The target was a bacterial four-helix bundle protein, and the site covered two neighbouring helices and the loop between them.

Target sequence: MSATNGKPGELTAISKAKDLVNHTMWASNKVFPKSVRFTLSQRMETAALDVLECLIEANEIFPRSAAETAERLDLQKRALTKCKLLLNLLDIALERGYIDIRRCEDWTKKILDVKNLTASWRKKDAARFSPKG

Starting nanobody (VHH): EVQLVESGGGVVQPGGSLRLSCAASGFPFGHYQMSWVRQAPGKGPEWVSRISAITGTTYYADSVKGRFTISRDNSKNTLYLQMNSLRPEDTALYYCARWDYKKNRFDSSSQGTLVTVSS

A model of the two together, with the target as the first chain:
């Protein structure tokens, strides 16, 4: 998956979000006990899907106004919040012994890849689209 | 080889402060829940505080809430305990420990640093 022309940070974040969704769907089926299928597993799956949705929506807004800039930045912030939720839910899974450290490490890396790319994207957008005075 | 080496102990008057450090090596520190445990003279071990692996969520024994702060710096593989408003009953050997979730026990600990709180 080489860099794309144009906006490689945004496309990379969305690609990593898809990877996170795929991993989360797989892990919730194979790793977590059935007893948390409709609680912890479902919430993690929903949060991962929300991350992807928010980033796709943010990428579709080409700001032409202060309001559109705010909407784009808010969607990125909501994606970051869902990544934080995922990390907290993963903490809970680890503490309850539902997942071992190796699987937790792999999953954490995928969440952090999305989170860090999204944070960088948002920082650049804030600088690019904010009034300079 | 898992190593945990603590420092920062000493003698302090009641109401004083100390900061303990625990340098970790030989394992992926950032993926482990870490704890501080203390053992007062003539007593068994008492859990003091822990910090979660992923989010850094902190937990404290009731006896230290509001006075002690656990933290970690994963870039330096170091665990910290800031101890404020120290009391004579905080006198103990303090050590850091790594939790084994599957065995429900500590599987590695440091040797300990003595904290003495006396007037």
């Amino acid at each position: 998956m080489s860099a794309t022309n144009g906006k490689p940070g945004e496309l990379t974040a969305i690609s990593k979000a898809k990877d996170l969704v795929n991993h989360t769907m797989w892990a919730s089926n194979k790793v977590f006990p059935k007893s948390v299928r409709f609680t912890l597993s479902q919430r993690m799956e929903t949060a991962a899907l929300d991350v992807l949705e928010c980033l796709i929506e943010a990428n579709e807004i080409f700001p032409r106004s202060a309001a559109e800039t705010a909407e784009r930045l808010d969607l990125q912030k909501r994606a970051l919040t869902k990544c934080k939720l995922l990390l907290n839910l993963l903490d809970i899974a680890l503490e309850r012994g539902y997942i071992d450290i190796r699987r937790c490490e792999d999953w954490t890396k995928k969440i952090l890849d999305v989170k860090n790319l999204t944070a960088s994207w948002r920082k650049k957008d804030a600088a690019r689209f904010s009034p300079k005075g | 080889e898992v190593q945990l080496v603590e420092s920062g102990g000493g003698v302090v008057q009641p109401g004083g402060s100390l900061r303990l450090s625990c340098a970790a090596s030989g394992f992926p520190f950032g993926h482990y829940q870490m704890s501080w445990v203390r053992q007062a003279p003539g007593k068994g071990p008492e859990w003091v505080s822990r910090i979660s692996a992923i989010t850094g969520t902190t937990y404290y024994a009731d006896s230290v809430k509001g006075r002690f702060t656990i933290s970690r710096d994963n870039s330096k593989n170091t665990l910290y305990l800031q101890m404020n408003s120290l009391r004579p009953e905080d006198t103990a050997l303090y050590y850091c420990a790594r939790w084994d979730y599957k065995k429900n026990r500590f599987d590695s600990s440091s040797q300990g640093t003595l904290v003495t709180v006396s007037s």

Numbering runs sequentially along each chain rather than following an antibody scheme. All structures and effects on binding described here came from computational prediction, not from laboratory measurement.

At the start, the binder's CDR2 residues S52, I54 and T55 gathered around target D91, and its R50 formed a salt bridge with target E95. CDR1 lay against target I101 and E105, and CDR3 reached target L94 and E95. Each trial mutated the incumbent, the best design so far.

## Trial 1: Y101R

Binder Y101, in CDR3, rested against target L94 and E95. Predicted binding after Y101R was weaker. The variant could not be placed reliably. Arginine might have complemented the glutamate's charge, but the aromatic ring apparently suited this surface better.

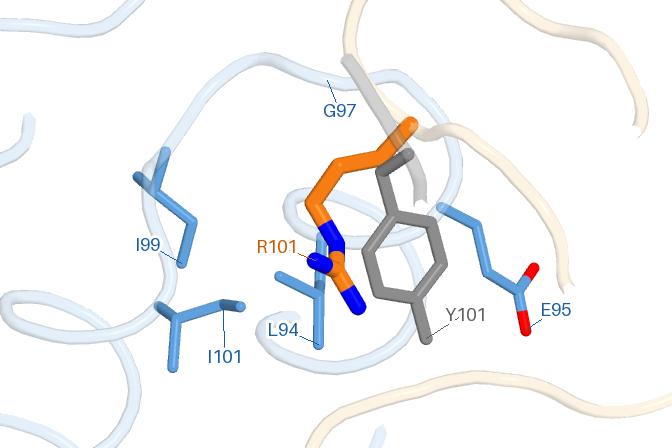
Y101R near target L94, E95 and I101, with the old side chain gray, the new one orange and target residues blue. Here and below, any dashes link polar atoms that lie close in one sampled model; a bond that most other predictions lack is treated as absent in the text.

## Trial 2: S52R

Binder S52 hydrogen-bonded to target D91. If tested, S52R should come out behind the incumbent. No dependable pose emerged, and arginine was probably too long to replace serine's short-range bond.

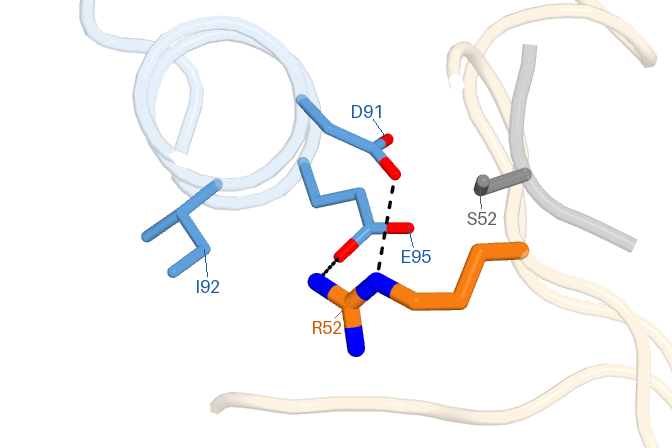
S52R beside target D91, I92 and E95.

## Trial 3: A53H

Binder A53, in CDR2, only grazed target D91 and L94. With A53H, the binder was expected to bind less tightly. Its placement became uncertain, perhaps because the imidazole ring crowded a loop lying close to the helix.

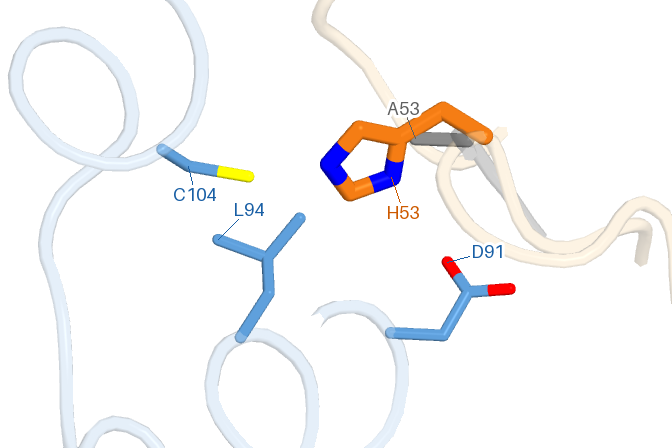
A53H laid onto the earlier pose, with target D91, L94 and C104.

## Trial 4: S52N/A53Y/Y101W

Binder S52 bonded to target D91, A53 brushed target D91 and L94, and Y101 covered target L94 and E95. Computed binding after S52N/A53Y/Y101W was weaker. There was no trustworthy pose to inspect. All three side chains grew, so crowding was plausible, but no single mutation could be blamed.

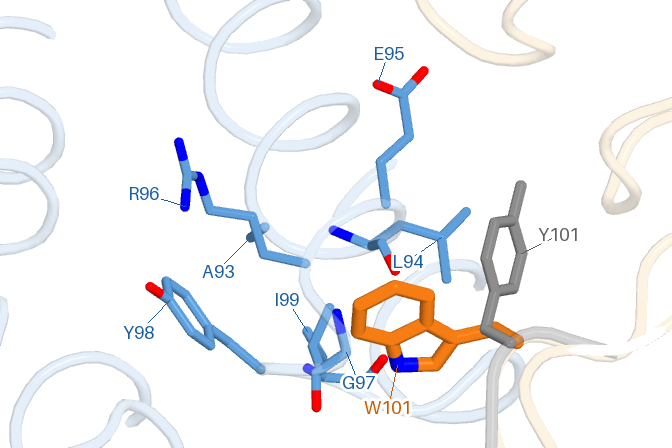
Y101W laid onto the earlier pose, near target L94, E95 and G97.

## Trial 5: H31F/Y101R/N104Q

Binder H31, in CDR1, touched target E105, Y101 lay on target L94 and E95, and N104, in CDR3, had no stable partner. In a test, H31F/Y101R/N104Q should finish ahead of the starting design, and it became the incumbent.

F31 contacted target I101, C104 and E105, R101 met target L94 and G97, and Q104 hydrogen-bonded to the backbone of target E95. Since Y101R alone had been unfavourable, the gain probably came from phenylalanine's hydrophobic contact, glutamine's longer reach, or both.

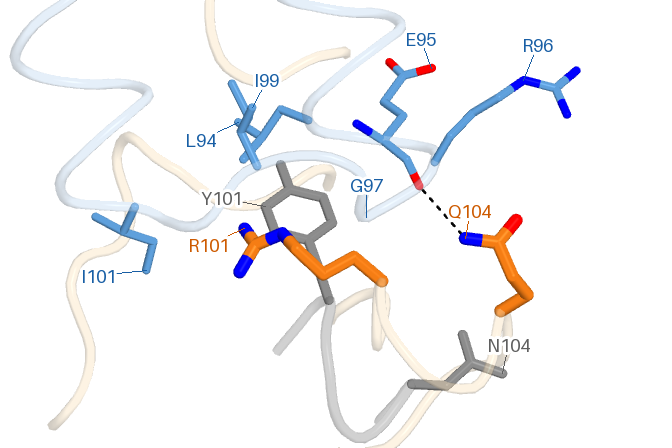
Y101R/N104Q with target L94, E95, R96 and G97.

## Trial 6: R101K/Q104G/F106E

In the binder's CDR3, R101 touched target L94 and G97, Q104 bonded to the target E95 backbone, and F106 made no lasting contact. With R101K/Q104G/F106E, the binder was expected to hold less tightly. K101 lay against target L94 and I101, while neither G104 nor E106 engaged the target steadily. The lost backbone bond was a possible cause, though this trial did not isolate it.

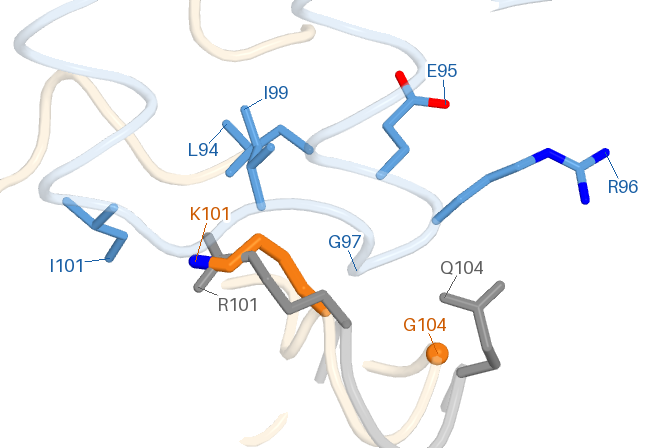
R101K/Q104G with target L94, E95, G97 and I101.

## Trial 7: S52R

Binder S52 still hydrogen-bonded to target D91 in the new incumbent. Modelled binding after S52R was far weaker. Again the complex had no reliable arrangement, suggesting that fit beside the aspartate mattered more than opposite charge.

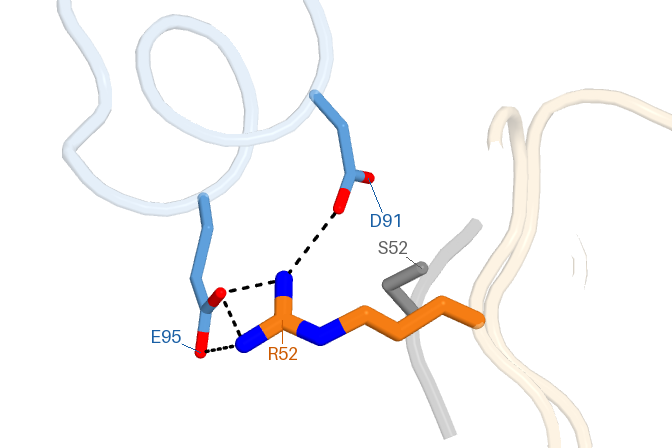
S52R next to target D91 and E95.

## Trial 8: Y32F/I54F/G56I

Binder Y32 touched target I101, and G56 skimmed target D91. Binder I54 nestled among target L87, D91, L94 and C104, with a backbone hydrogen bond to the aspartate. If tested, Y32F/I54F/G56I should fall far behind the incumbent. No convincing pose was found. Extra bulk in CDR2 may have displaced the loop, but the three effects could not be separated.

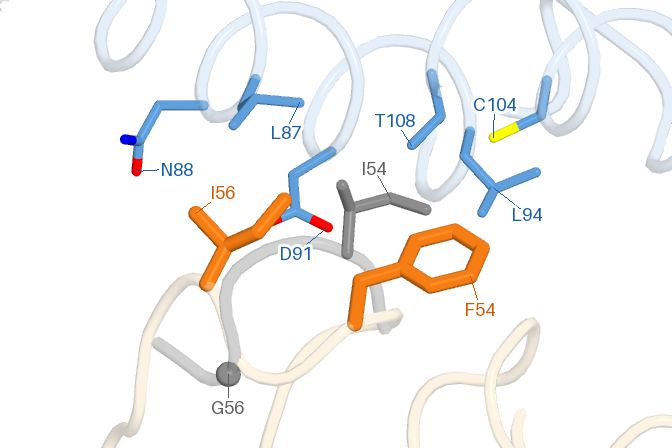
I54F/G56I laid onto the earlier pose, with target L87, D91, L94 and C104.

## Trial 9: R101Y

Binder R101 lay against target L94 and G97. With R101Y, which restored the starting residue, the binder was expected to bind more tightly, and the mutation was kept alongside F31 and Q104. Tyrosine contacted target L94, E95 and I101. In agreement with trial 1, a flat ring seemed to cover this partly hydrophobic patch better than a flexible, charged chain.

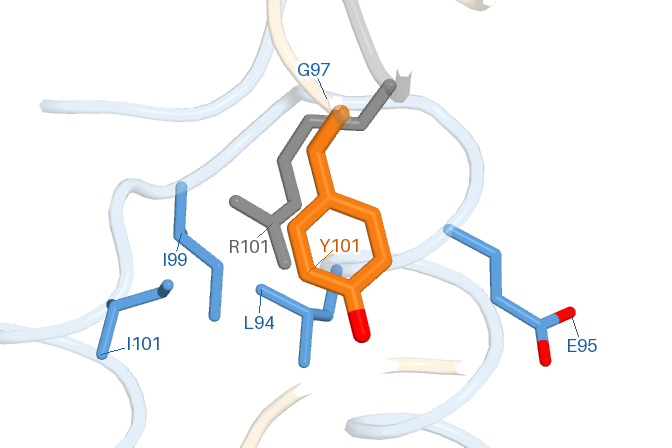
R101Y among target L94, E95, G97 and I101.

## Trial 10: S52F/T55S/Q104Y

Binder S52 and T55 both hydrogen-bonded to target D91, with T55 also resting on target L87, N88 and D91. Binder Q104 bonded to the target E95 backbone. Predicted binding after S52F/T55S/Q104Y was much weaker. The variant could not be positioned with confidence. Phenylalanine removed a bonding hydroxyl and added bulk, but any of the three mutations could have contributed.

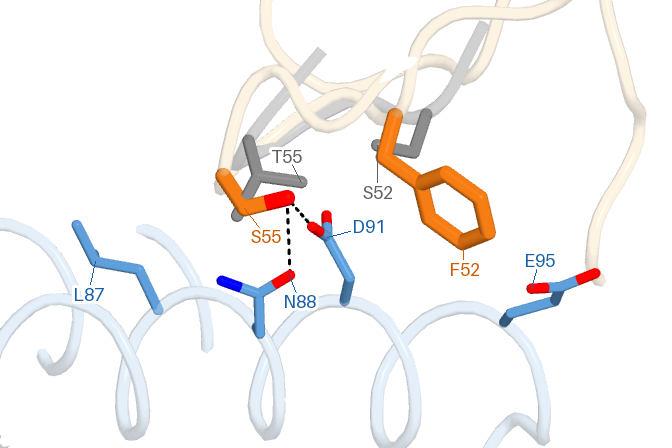
S52F/T55S with target L87, N88, D91 and E95.

## Trial 11: Q104Y

The amide of binder Q104 bonded to the backbone of target E95. Tested alone, Q104Y should trail the incumbent. Tyrosine bonded to the backbone of target R96 instead, and binder I54 exchanged its contact with target L94 for L90. Glutamine's length and flexibility probably matched the end of this helix better.

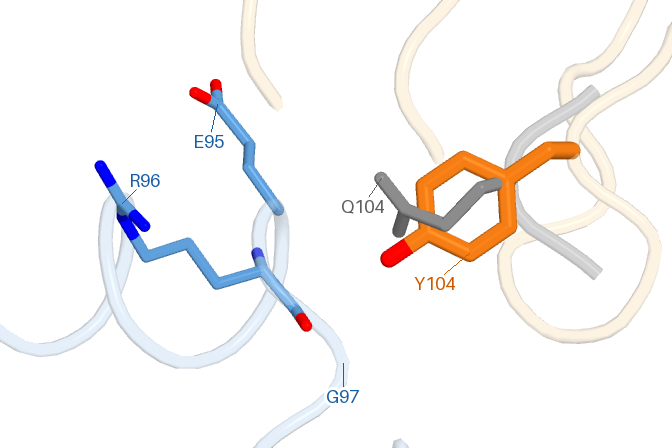
Q104Y beside target E95, R96 and G97.

## Trial 12: G56S

Binder G56 made only glancing contact with target D91. With G56S, the binder was expected to bind about as tightly, and glycine stayed. Serine was similarly peripheral, apparently adding neither a useful bond nor a clash.

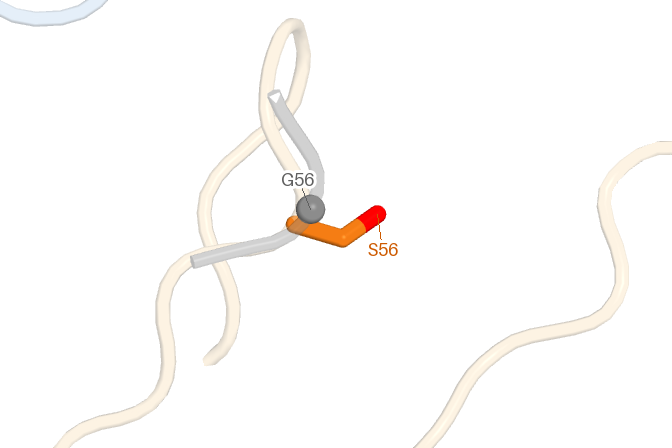
G56S, with no target residue close enough to be drawn.

## Trial 13: Y32Q

Binder Y32, in CDR1, leaned on target I101. Computed binding after Y32Q was stronger, and the mutation was carried forward. Glutamine itself hardly reached that isoleucine, but binder P28, Q33 and I54 gained contacts with target I101, E95 and L90, respectively. Removing the ring may have let the surrounding residues settle closer.

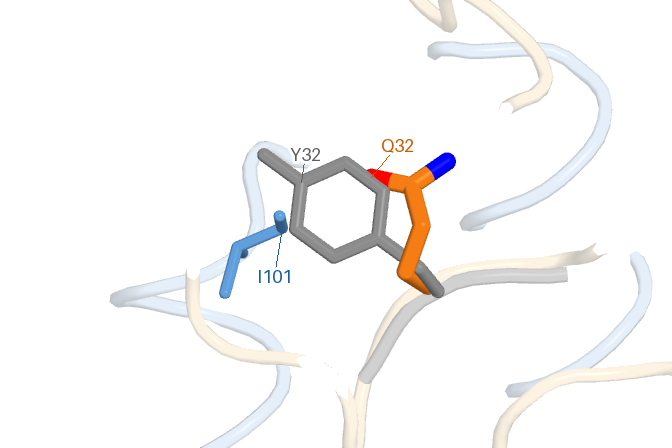
Y32Q near target I101.

## Trial 14: T55K

Binder T55 sat against target L87, N88 and D91, holding the aspartate through both backbone and side-chain hydrogen bonds. If tested, T55K should come out far behind the incumbent. No credible pose remained. Lysine lacks the hydroxyl and was probably too long for this close approach.

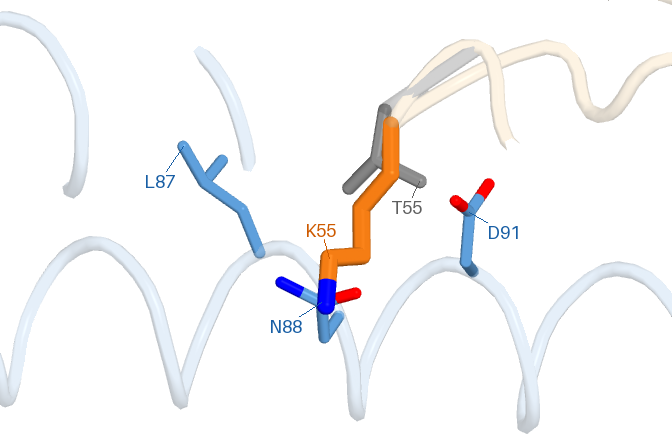
T55K laid onto the earlier pose, with target L87, N88 and D91.

## Trial 15: T55S

Binder T55 offered both a hydroxyl and a methyl group to the patch formed by target L87, N88 and D91. With T55S, which removed only the methyl, the binder was expected to bind far less tightly.

Serine kept the hydrogen bonds to target D91 and added one to target N88, but its packing was limited to that asparagine. Binder Q33 also lost a hydrogen bond to target E95. The methyl likely supplied hydrophobic contact and steadied the loop, which an extra polar bond did not make up for.

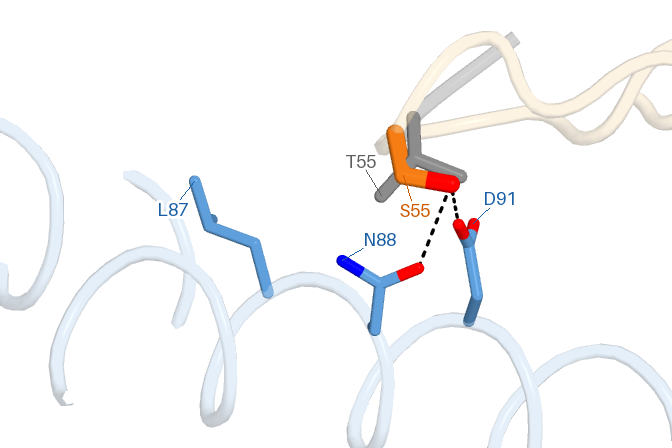
T55S beside target L87, N88 and D91.

## Trial 16: Q104G

Binder Q104 bonded to the target E95 backbone and also lay along target R96. Modelled binding after Q104G was far weaker. Glycine made no persistent contact, and binder F31 lost touch with target I101. The glutamine thus appeared to be an anchor that also helped keep CDR1 seated.

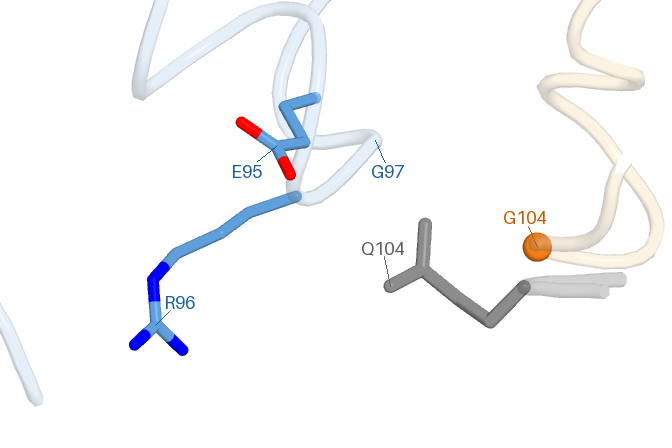
Q104G near target E95, R96 and G97.

## Trial 17: I54Y

Binder I54 fitted between the helices against target L87, L90, D91 and C104. In a test, I54Y should land far behind the incumbent. The variant had no well-defined placement, probably because this hollow could not take a long, rigid aromatic side chain.

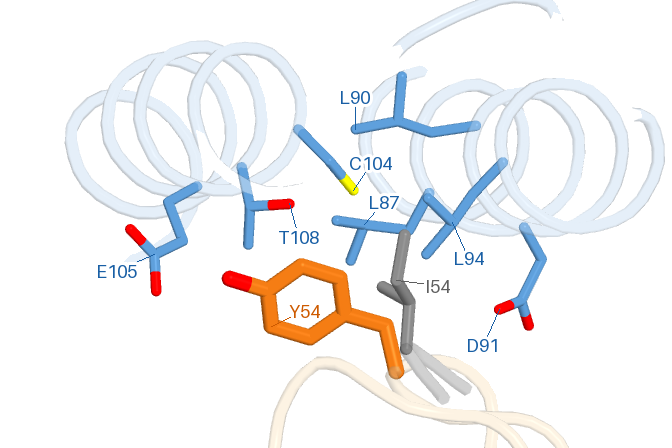
I54Y laid onto the earlier pose, among target L87, L90, D91 and C104.

## Trial 18: I54V

Binder I54 contacted target L87, L90, D91 and C104. With I54V, the binder was expected to hold about as tightly, so isoleucine stayed. Valine lost target C104 but kept the other contacts, including the backbone bond to target D91. Binder A53 gained a backbone bond to that aspartate, while P28 left target I101 and Q33 lost its bond to target E95. A smaller branched side chain seemed to fit, with gains and losses roughly cancelling.

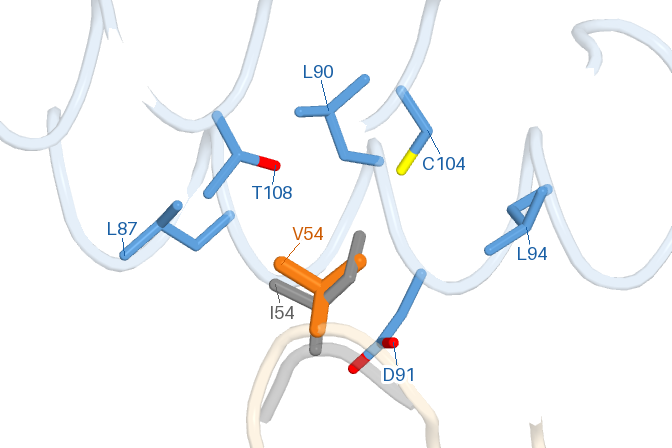
I54V among target L87, L90, D91 and C104.

## The resulting design and the target's preferences

The overall best was the design from trial 13, carrying H31F/Y32Q/N104Q. It was predicted to bind far better than the start, with moderate confidence in the modelled interface.

Final sequence: EVQLVESGGGVVQPGGSLRLSCAASGFPFGFQQMSWVRQAPGKGPEWVSRISAITGTTYYADSVKGRFTISRDNSKNTLYLQMNSLRPEDTALYYCARWDYKKQRFDSSSQGTLVTVSS

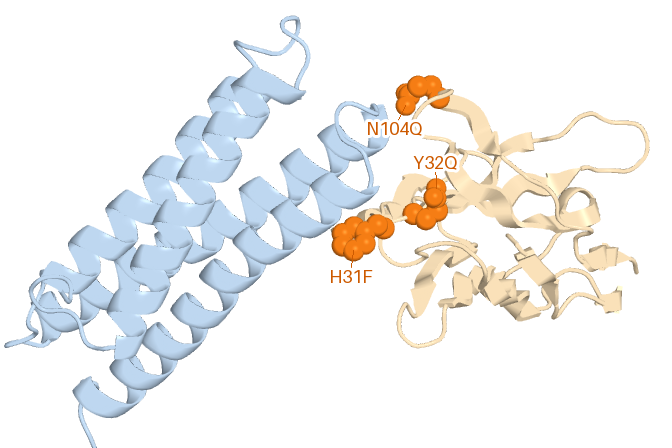
The whole final complex, with the target pale blue, the binder pale orange and the H31F/Y32Q/N104Q side chains as orange spheres.

The predictions favoured a compact CDR2 around target D91: a small hydrogen-bonding serine at binder position 52, alanine at 53, branched aliphatic isoleucine or valine at 54, and threonine, with both its hydroxyl and its methyl, at 55. Target E95 formed a second polar centre, held by a salt bridge from binder R50, a hydrogen bond from Q33, and bonds to its backbone from W99 and Q104. Of those binder positions only 104 was varied, and glutamine was preferred.

Over target L94, I101 and C104, the predictions favoured tyrosine at binder position 101 and probably phenylalanine at 31, although H31F was never tried alone. At binder position 32, glutamine did better than tyrosine. They argued against bulky residues at binder positions 52 to 55, against trimming T55 or Q104, and against long, positively charged side chains at 52, 55 or 101, even with acidic target residues close by.